# A nanobody against glucose-1-phosphate thymidylyltransferase

Glucose-1-phosphate thymidylyltransferase is a bacterial enzyme that makes the sugar nucleotide dTDP-glucose. The target sequence may represent just one of its domains.

Target: MGSNVNLGAGTKLSNLKNDGTEVTVRVEENTIKTGMRKFGAILGDGSMLGCNSVTNPGTVMGQDAWVYPNATISGFFPSKCIVKLKQKIETVCRA

Starting nanobody: QVQLVESGGGLVQPGGRLRLSCAASGFTSPPLLMQWYRQSPGTERELVAAIFMNTGETDYGDSVKGRFTISRDNAKTTVYLEMNSLKPEDTATYYCSAINLRGRYWGRGTQVTVSS

In silico complex, binder last:
């Protein structure tokens, strides 16, 4: 994890895949085997993760990236990106 | 240009000790994860140890846990592998690897032989 990374309350950096297999990371277009079953996230300096967000195992994020609250993310996120979460909420009346 | 240069390999008797070094140079984007792998003829490369360069957090392969220690220098340009209680099955070529935001890099390897 890089310097000056801000993790909102309740943020979780998951480090084990549900199926117990080796964690891979994606860096740009390349998928790299880590050789590790327990691998959290690599987060660049200055990045900010909103409250209750979750990084899945092997998440890589560049510098100065922002993640909205409640987002669950995996894969590669370039520097200076904003990861948004748009909810769709429906209301249905009961009979 | 990125270079990873391993050194410190050699011949040692069972129960012996060795210290490997991996000097990293030429990185425009700093390494985030550095690892030691090993490979014997006829086998796949096996992860031995890993260190997260910013935090110093470490992890180890099951067969070496408790016997090997990975570490780094203050400048984060060299990683070490301290190998204790060496066994014949530790005989292999040991490779340094680095992962940064641009990809993975490998060194040329250094030979470790544990034999009577």
């Amino acid at each position: 994890m890089g310097s000056n990374v801000n993790l909102g309350a309740g943020t979780k950096l998951s480090n084990l895949k549900n199926d117990g297999t080796e964690v891979t990371v994606r860096v740009e277009e390349n998928t790299i085997k880590t050789g590790m079953r327990k691998f959290g996230a690599i987060l660049g300096d200055g990045s900010m993760l909103g409250c209750n967000s979750v990084t899945n195992p092997g998440t890589v994020m560049g510098q100065d990236a922002w993640v909205y609250p409640n987002a669950t993310i995996s894969g590669f996120f370039p520097s200076k990106c904003i990861v948004k979460l748009k909810q769709k909420i429906e209301t249905v009346c009961r009979a | 240009q990125v270079q990873l240069v391993e050194s410190g390999g050699g011949l040692v008797q069972p129960g012996g000790r060795l210290r490997l070094s991996c000097a990293a140079s030429g990185f425009t984007s700093p390494p985030l994860l550095m690892q030691w792998y090993r490979q014997s003829p006829g086998t796949e490369r096996e992860l031995v140890a890993a260190i997260f360069m910013n935090t110093g957090e470490t992890d180890y392969g099951d067969s070496v846990k408790g016997r090997f220690t990975i570490s780094r220098d203050n400048a984060k340009t060299t990683v070490y592998l301290e190998m204790n209680s060496l066994k014949p099955e530790d005989t292999a070529t040991y490779y340094c690897s680095a992962i940064n935001l641009r990809g993975r890099y490998w060194g040329r390897g250094t030979q470790v032989t544990v034999s009577s």

The site centred on target residues I32 to I42, a stretch of strand and loop offering hydrophobic side chains, basic residues and backbone groups. All structures and binding effects described here were computed, and none was measured. Each variant was made from, and compared with, the best design so far, called the parent. Mutations always refer to the binder, and numbering is sequential along each chain.

## G103W and R104H

This variant was predicted to lose affinity. In the parent's CDR3, G103 grazed target V27 and I32, while R104 lay against I32 and hydrogen-bonded to the K33 backbone. The variant could not be placed reliably, so the effects of added bulk and lost arginine remained inseparable.

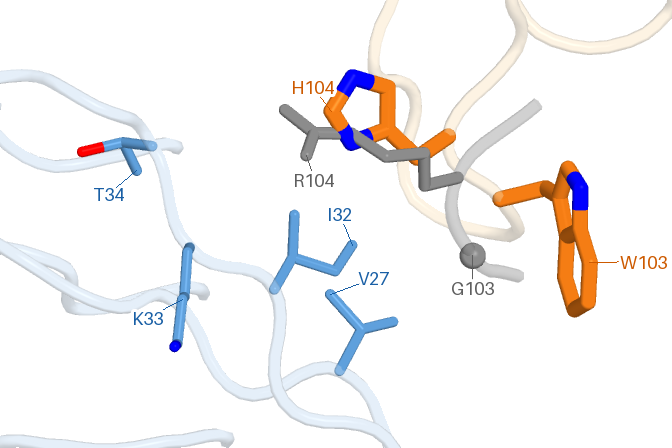
G103W and R104H near target V27, I32, K33 and T34, with old side chains gray, new ones orange and target residues blue. Throughout, dashed lines are the polar contacts of just the one model drawn; the text counts only contacts that most of the models share.

## F52Y

The computed outcome of F52Y was negative for binding. F52, in CDR2, had rested on target M36 and F39. Tyrosine adds only a hydroxyl, which may have suited this greasy patch poorly, but no dependable pose emerged.

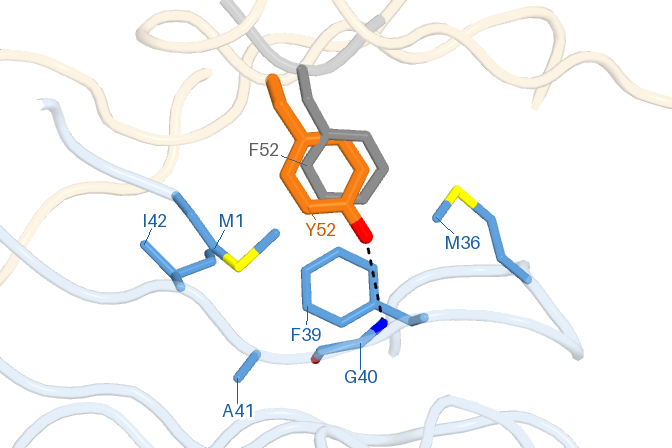
F52Y near target M36, F39 and G40.

## L33Q

The predicted effect of L33Q was a reduction in binding. L33, in CDR1, had leaned on target F39. The variant's placement was uncertain, but a polar amide was plausibly a poor neighbour for that ring.

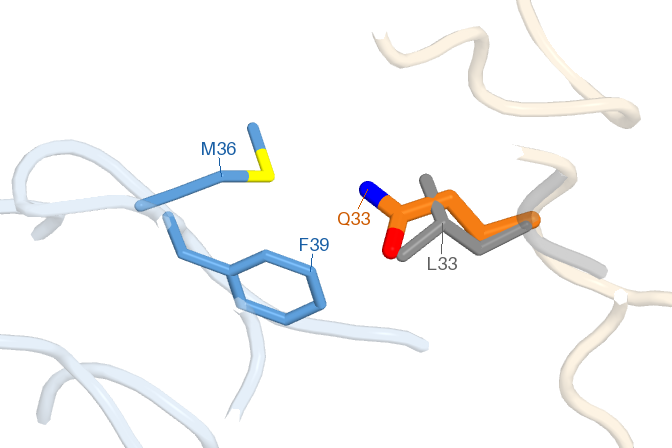
L33Q laid onto the parent's pose, beside target M36 and F39.

## R104I

With R104I, the binder was expected to bind less avidly. Isoleucine could in principle cover target I32, but its side chain cannot hydrogen-bond to the K33 backbone. Arginine's combination of aliphatic stem and polar tip probably mattered, although the variant gave no trustworthy pose.

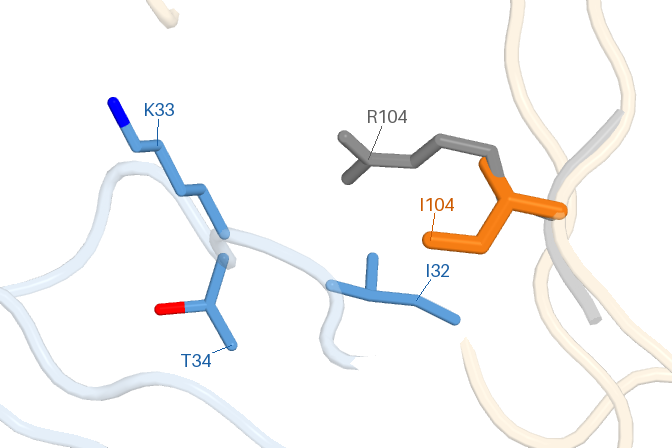
R104I laid onto the parent's pose, beside target I32, K33 and T34.

## Q35I

The Q35I variant lost predicted affinity. Binder Q35 had hydrogen-bonded to the backbone of target T34. No clear binding mode remained, perhaps because a hydrocarbon side chain left that backbone group unsatisfied.

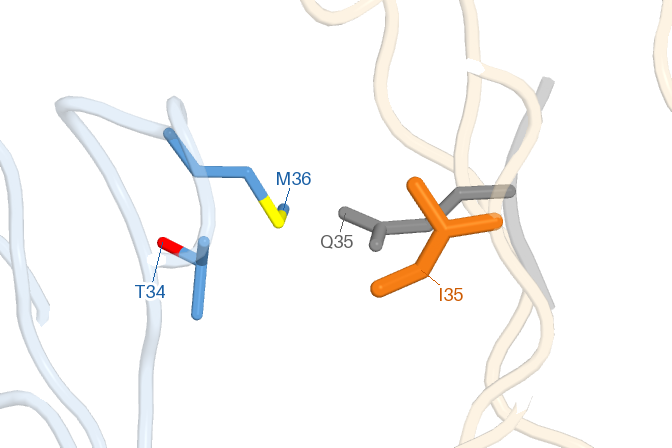
Q35I near target T34 and M36.

## L101H and R104Y

Against the parent, this pair was computed to be unfavourable. It replaced both the leucine touching target G62 and the arginine spanning I32 and K33. The complex was poorly defined, and neither mutation could be blamed alone.

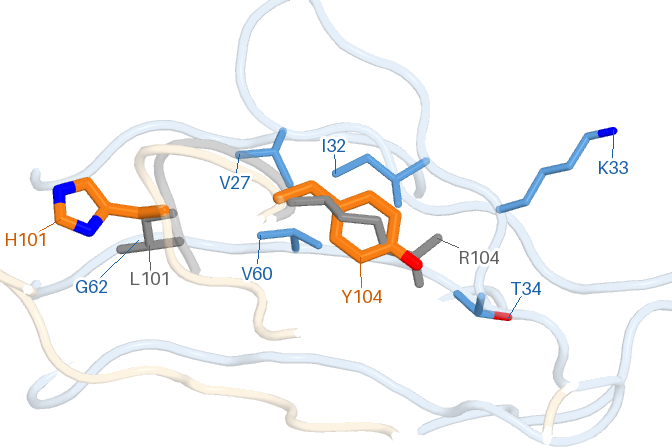
L101H and R104Y laid onto the parent's pose, near target I32, K33 and G62.

## F52L and L101I

Together, these mutations reduced modelled binding. Both kept hydrophobic character but changed shape, one against target M36 and F39, the other against G62. Hydrophobicity alone seemed insufficient, though no reliable pose showed why.

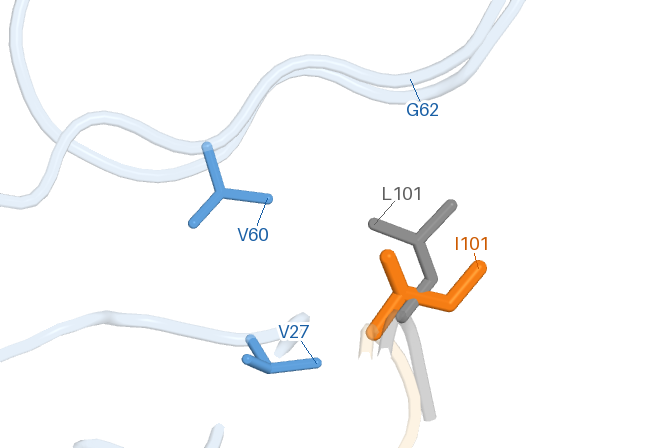
L101I near target V27, V60 and G62.

## L32R

With L32R, the binder was predicted to bind more avidly. L32, in CDR1, had lain against target I42. Arginine preserved that contact and added a salt bridge to target D45, the likely source of the gain. This variant became the parent.

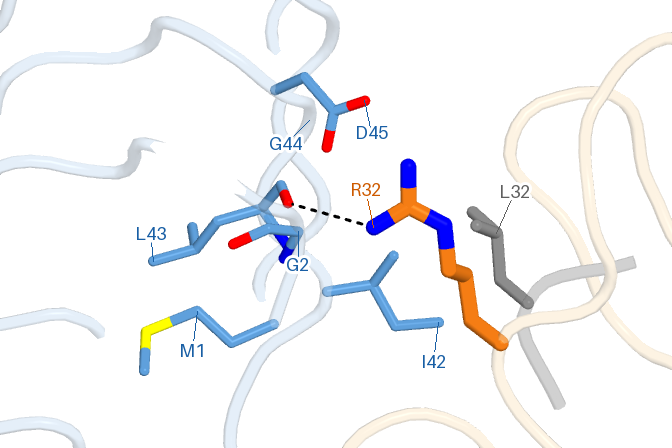
L32R near target I42, G44 and D45.

## D59Q

The D59Q variant gained predicted affinity. D59, in CDR2, had contacted only target M36. Glutamine kept that contact, reached K38 and hydrogen-bonded to its backbone. The longer, neutral side chain, able to donate as well as accept hydrogen bonds, apparently suited this loop. It was carried forward.

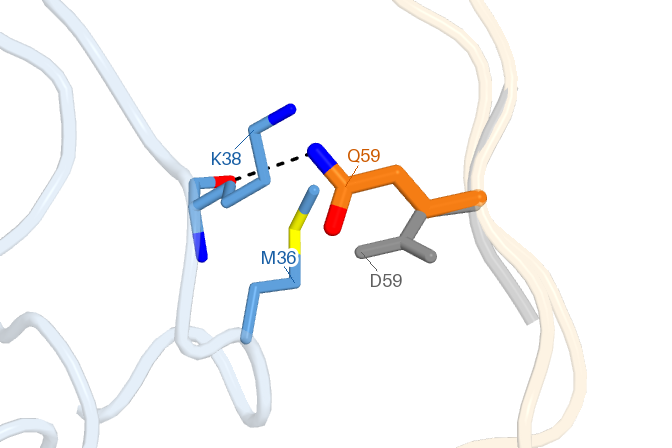
D59Q beside target M36 and K38.

## F52Y on the R32, Q59 parent

The computed outcome of F52Y was negative here. Tyrosine retained phenylalanine's contacts with target M36 and F39 and added a hydrogen bond to the G40 backbone. The contacts did not explain the loss; possibly the new bond failed to repay the cost of stripping water from the hydroxyl.

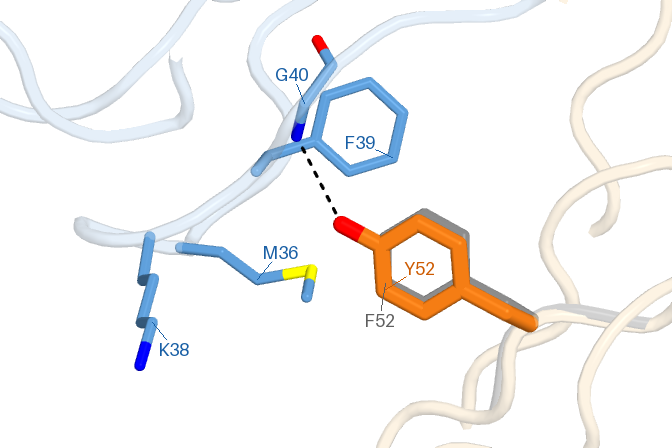
F52Y among target M36, K38, F39 and G40.

## N100D

The predicted effect of N100D was weaker binding. Both asparagine and aspartate merely brushed target V27 from CDR3, so the contacts offered no explanation.

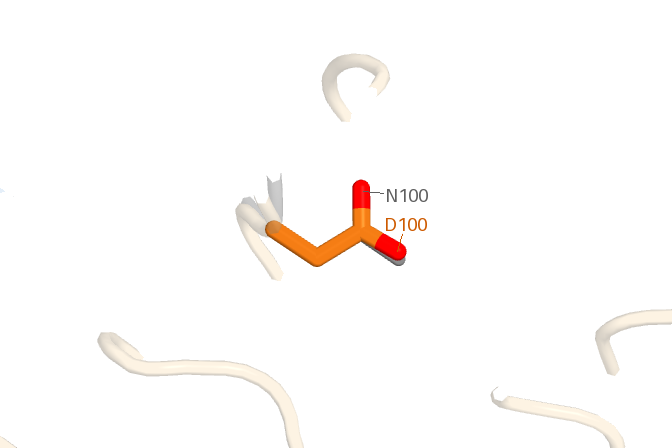
N100D, with no target residue close enough to be drawn.

## F52Y and L101P

With this pair, the binder was expected to hold the target less tightly. Y52 kept no persistent contact, giving up target M36 and F39. P101 met target I42 instead of G62, and binder I99 also reached I42. These additions apparently did not compensate, and the parent stood.

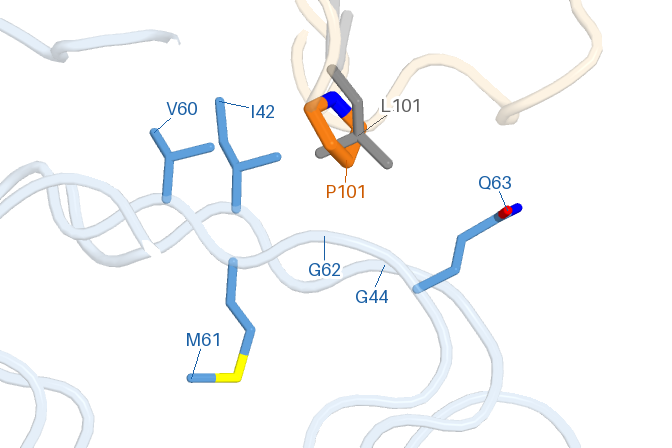
L101P near target I42, V60 and G62.

## R104E

The R104E variant suffered a large loss of predicted affinity and had no well-defined pose. Glutamate reversed the charge of the residue that had engaged target I32 and the K33 backbone. If arginine had been donating to a backbone carbonyl, a carboxylate could not replace it and might be repelled.

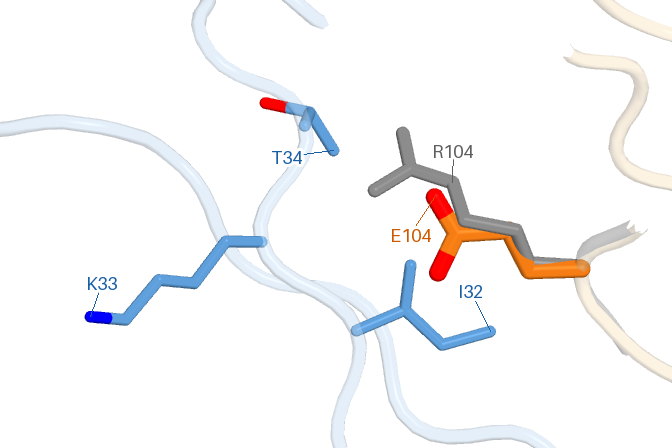
R104E laid onto the parent's pose, beside target I32, K33 and T34.

## L101G

The computed outcome of L101G was strongly negative. Glycine removed the side chain that had touched target G62, and no convincing pose remained. So large a penalty for so modest a contact suggested that leucine also helped shape CDR3.

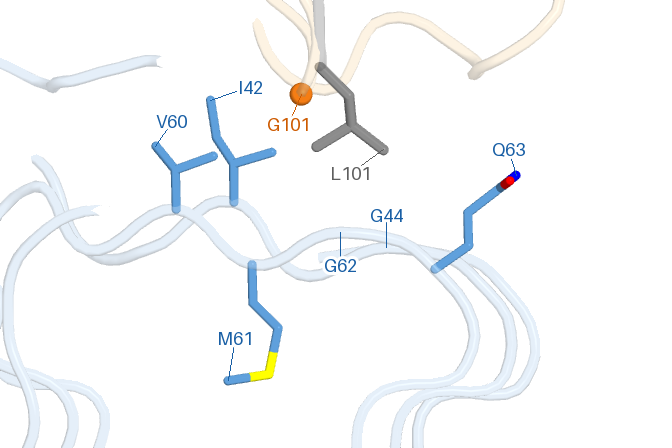
L101G near target I42, V60 and G62.

## R32D and F52R

The predicted effect of this pair was an improvement. D32 gave up the salt bridge to target D45, stayed against I42 and hydrogen-bonded to the M1 backbone. R52 kept contact with target F39, lost M36 and hydrogen-bonded to the A41 backbone. Binder L101 meanwhile left target G62.

Two new backbone bonds may have outweighed the losses, although neither mutation was tried alone. Both passed into the new parent.

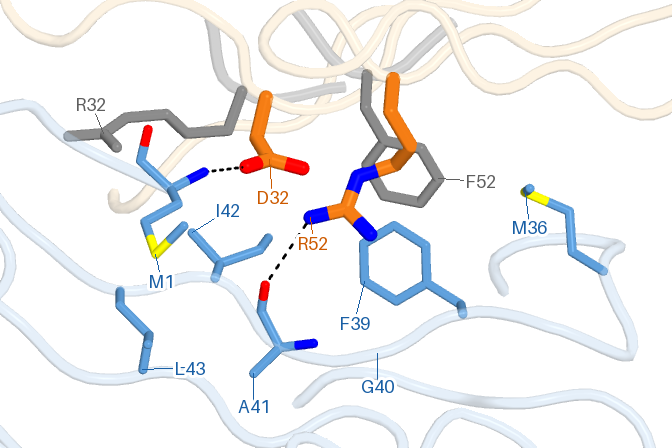
R32D and F52R near target M1, F39, A41 and I42.

## Q59E

With Q59E, the binder was predicted to bind less avidly. Glutamate stayed on target M36 but exchanged the backbone hydrogen bond at K38 for one at R37. Binder L33 gained contact with target T34, while L101 lost a contact it had with I42.

Neither basic neighbour formed a salt bridge with E59. Since glutamine had also outperformed aspartate, neutrality seemed to matter here, beyond length alone.

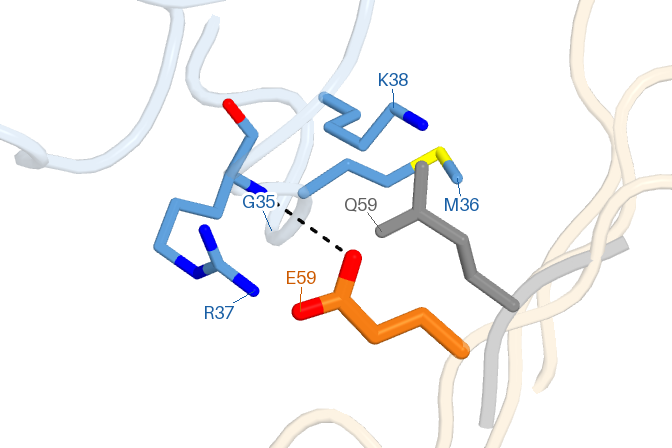
Q59E beside target M36, R37 and K38.

## R52Y and R102N

This variant lost predicted affinity. Y52 touched target M36 as well as F39, and hydrogen-bonded to the backbone of K38 instead of A41. N102, like the arginine before it, only skimmed target V27. Binder I99 and L101 lost their contacts with target I32 and I42, respectively. Weaker CDR3 packing was a plausible cause, but could not be assigned to either mutation.

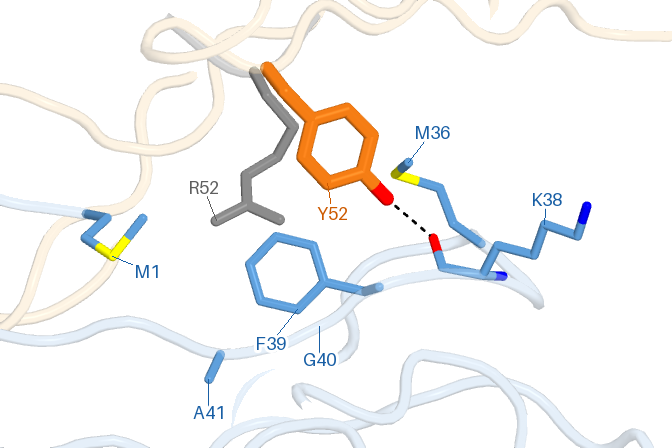
R52Y near target M36, K38, F39 and A41.

## L33G

The computed outcome of L33G was positive, and the mutation was kept. Leucine had lain against target M36 and F39, whereas glycine scarcely reached F39. Binder R52 now contacted M36 and added a hydrogen bond to the G40 backbone, and binder A50 met target G35. Binder N54 and Q59 lost backbone hydrogen bonds to target M1 and K38, and L101 left I42.

Removing the side chain seemingly let CDR2 settle closer. The earlier glutamine, tried before R52 was present, would have added polarity without freeing space.

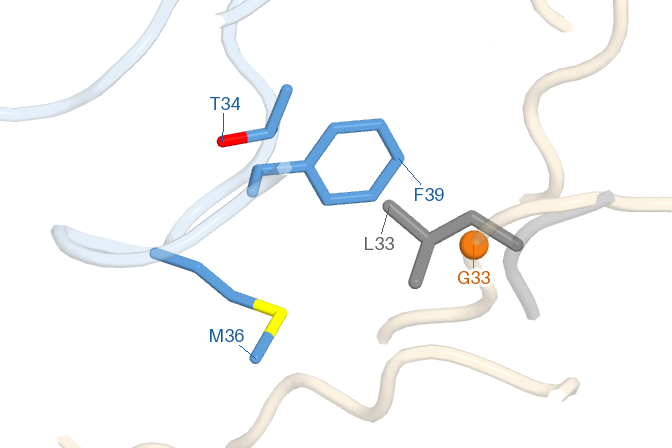
L33G near target T34, M36 and F39.

## The final design

The best design carried L32D, L33G, F52R and D59Q. It was predicted to bind far better than the starting nanobody, with a confidently modelled interface.

Final nanobody: QVQLVESGGGLVQPGGRLRLSCAASGFTSPPDGMQWYRQSPGTERELVAAIRMNTGETQYGDSVKGRFTISRDNAKTTVYLEMNSLKPEDTATYYCSAINLRGRYWGRGTQVTVSS

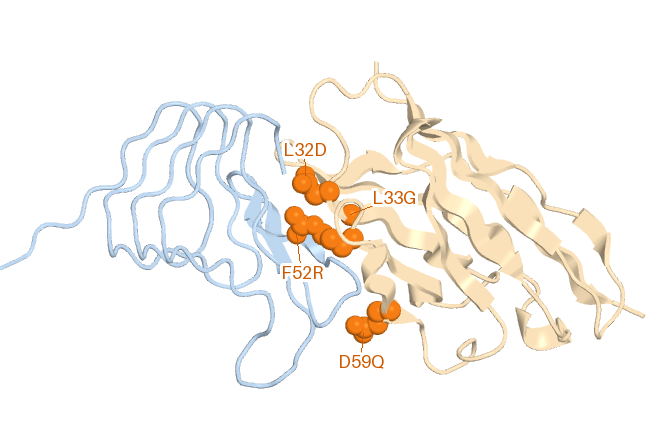
The final complex, with the target pale blue, the binder pale orange and side chains that differ from the start as orange spheres.

## What the target wants from a binder

The predictions favoured side chains that covered hydrophobic surface while hydrogen-bonding to the target's backbone. Binder R104 did so at target I32 and K33, with I99 also covering I32. R52 lay across target M36 and F39 and bonded to G40 and A41, with glycine at binder position 33 apparently making room.

Binder position 35 favoured glutamine over isoleucine, facing the target's T34 backbone. Position 59 favoured glutamine over either acid, and finally engaged target M36 and R37. Position 32 accommodated either charge, in different backgrounds, with contact to target I42 retained and a polar partner found. Binder L47, A50 and E57 completed the cover over target G35, M36 and K38.

The predictions argued against replacing binder R104, especially with glutamate, and against tyrosine at 52, glutamine at 33 and acids at 59 or 100. They also favoured keeping L101: every variant that replaced it fared worse, although it made no firm contact in the final interface.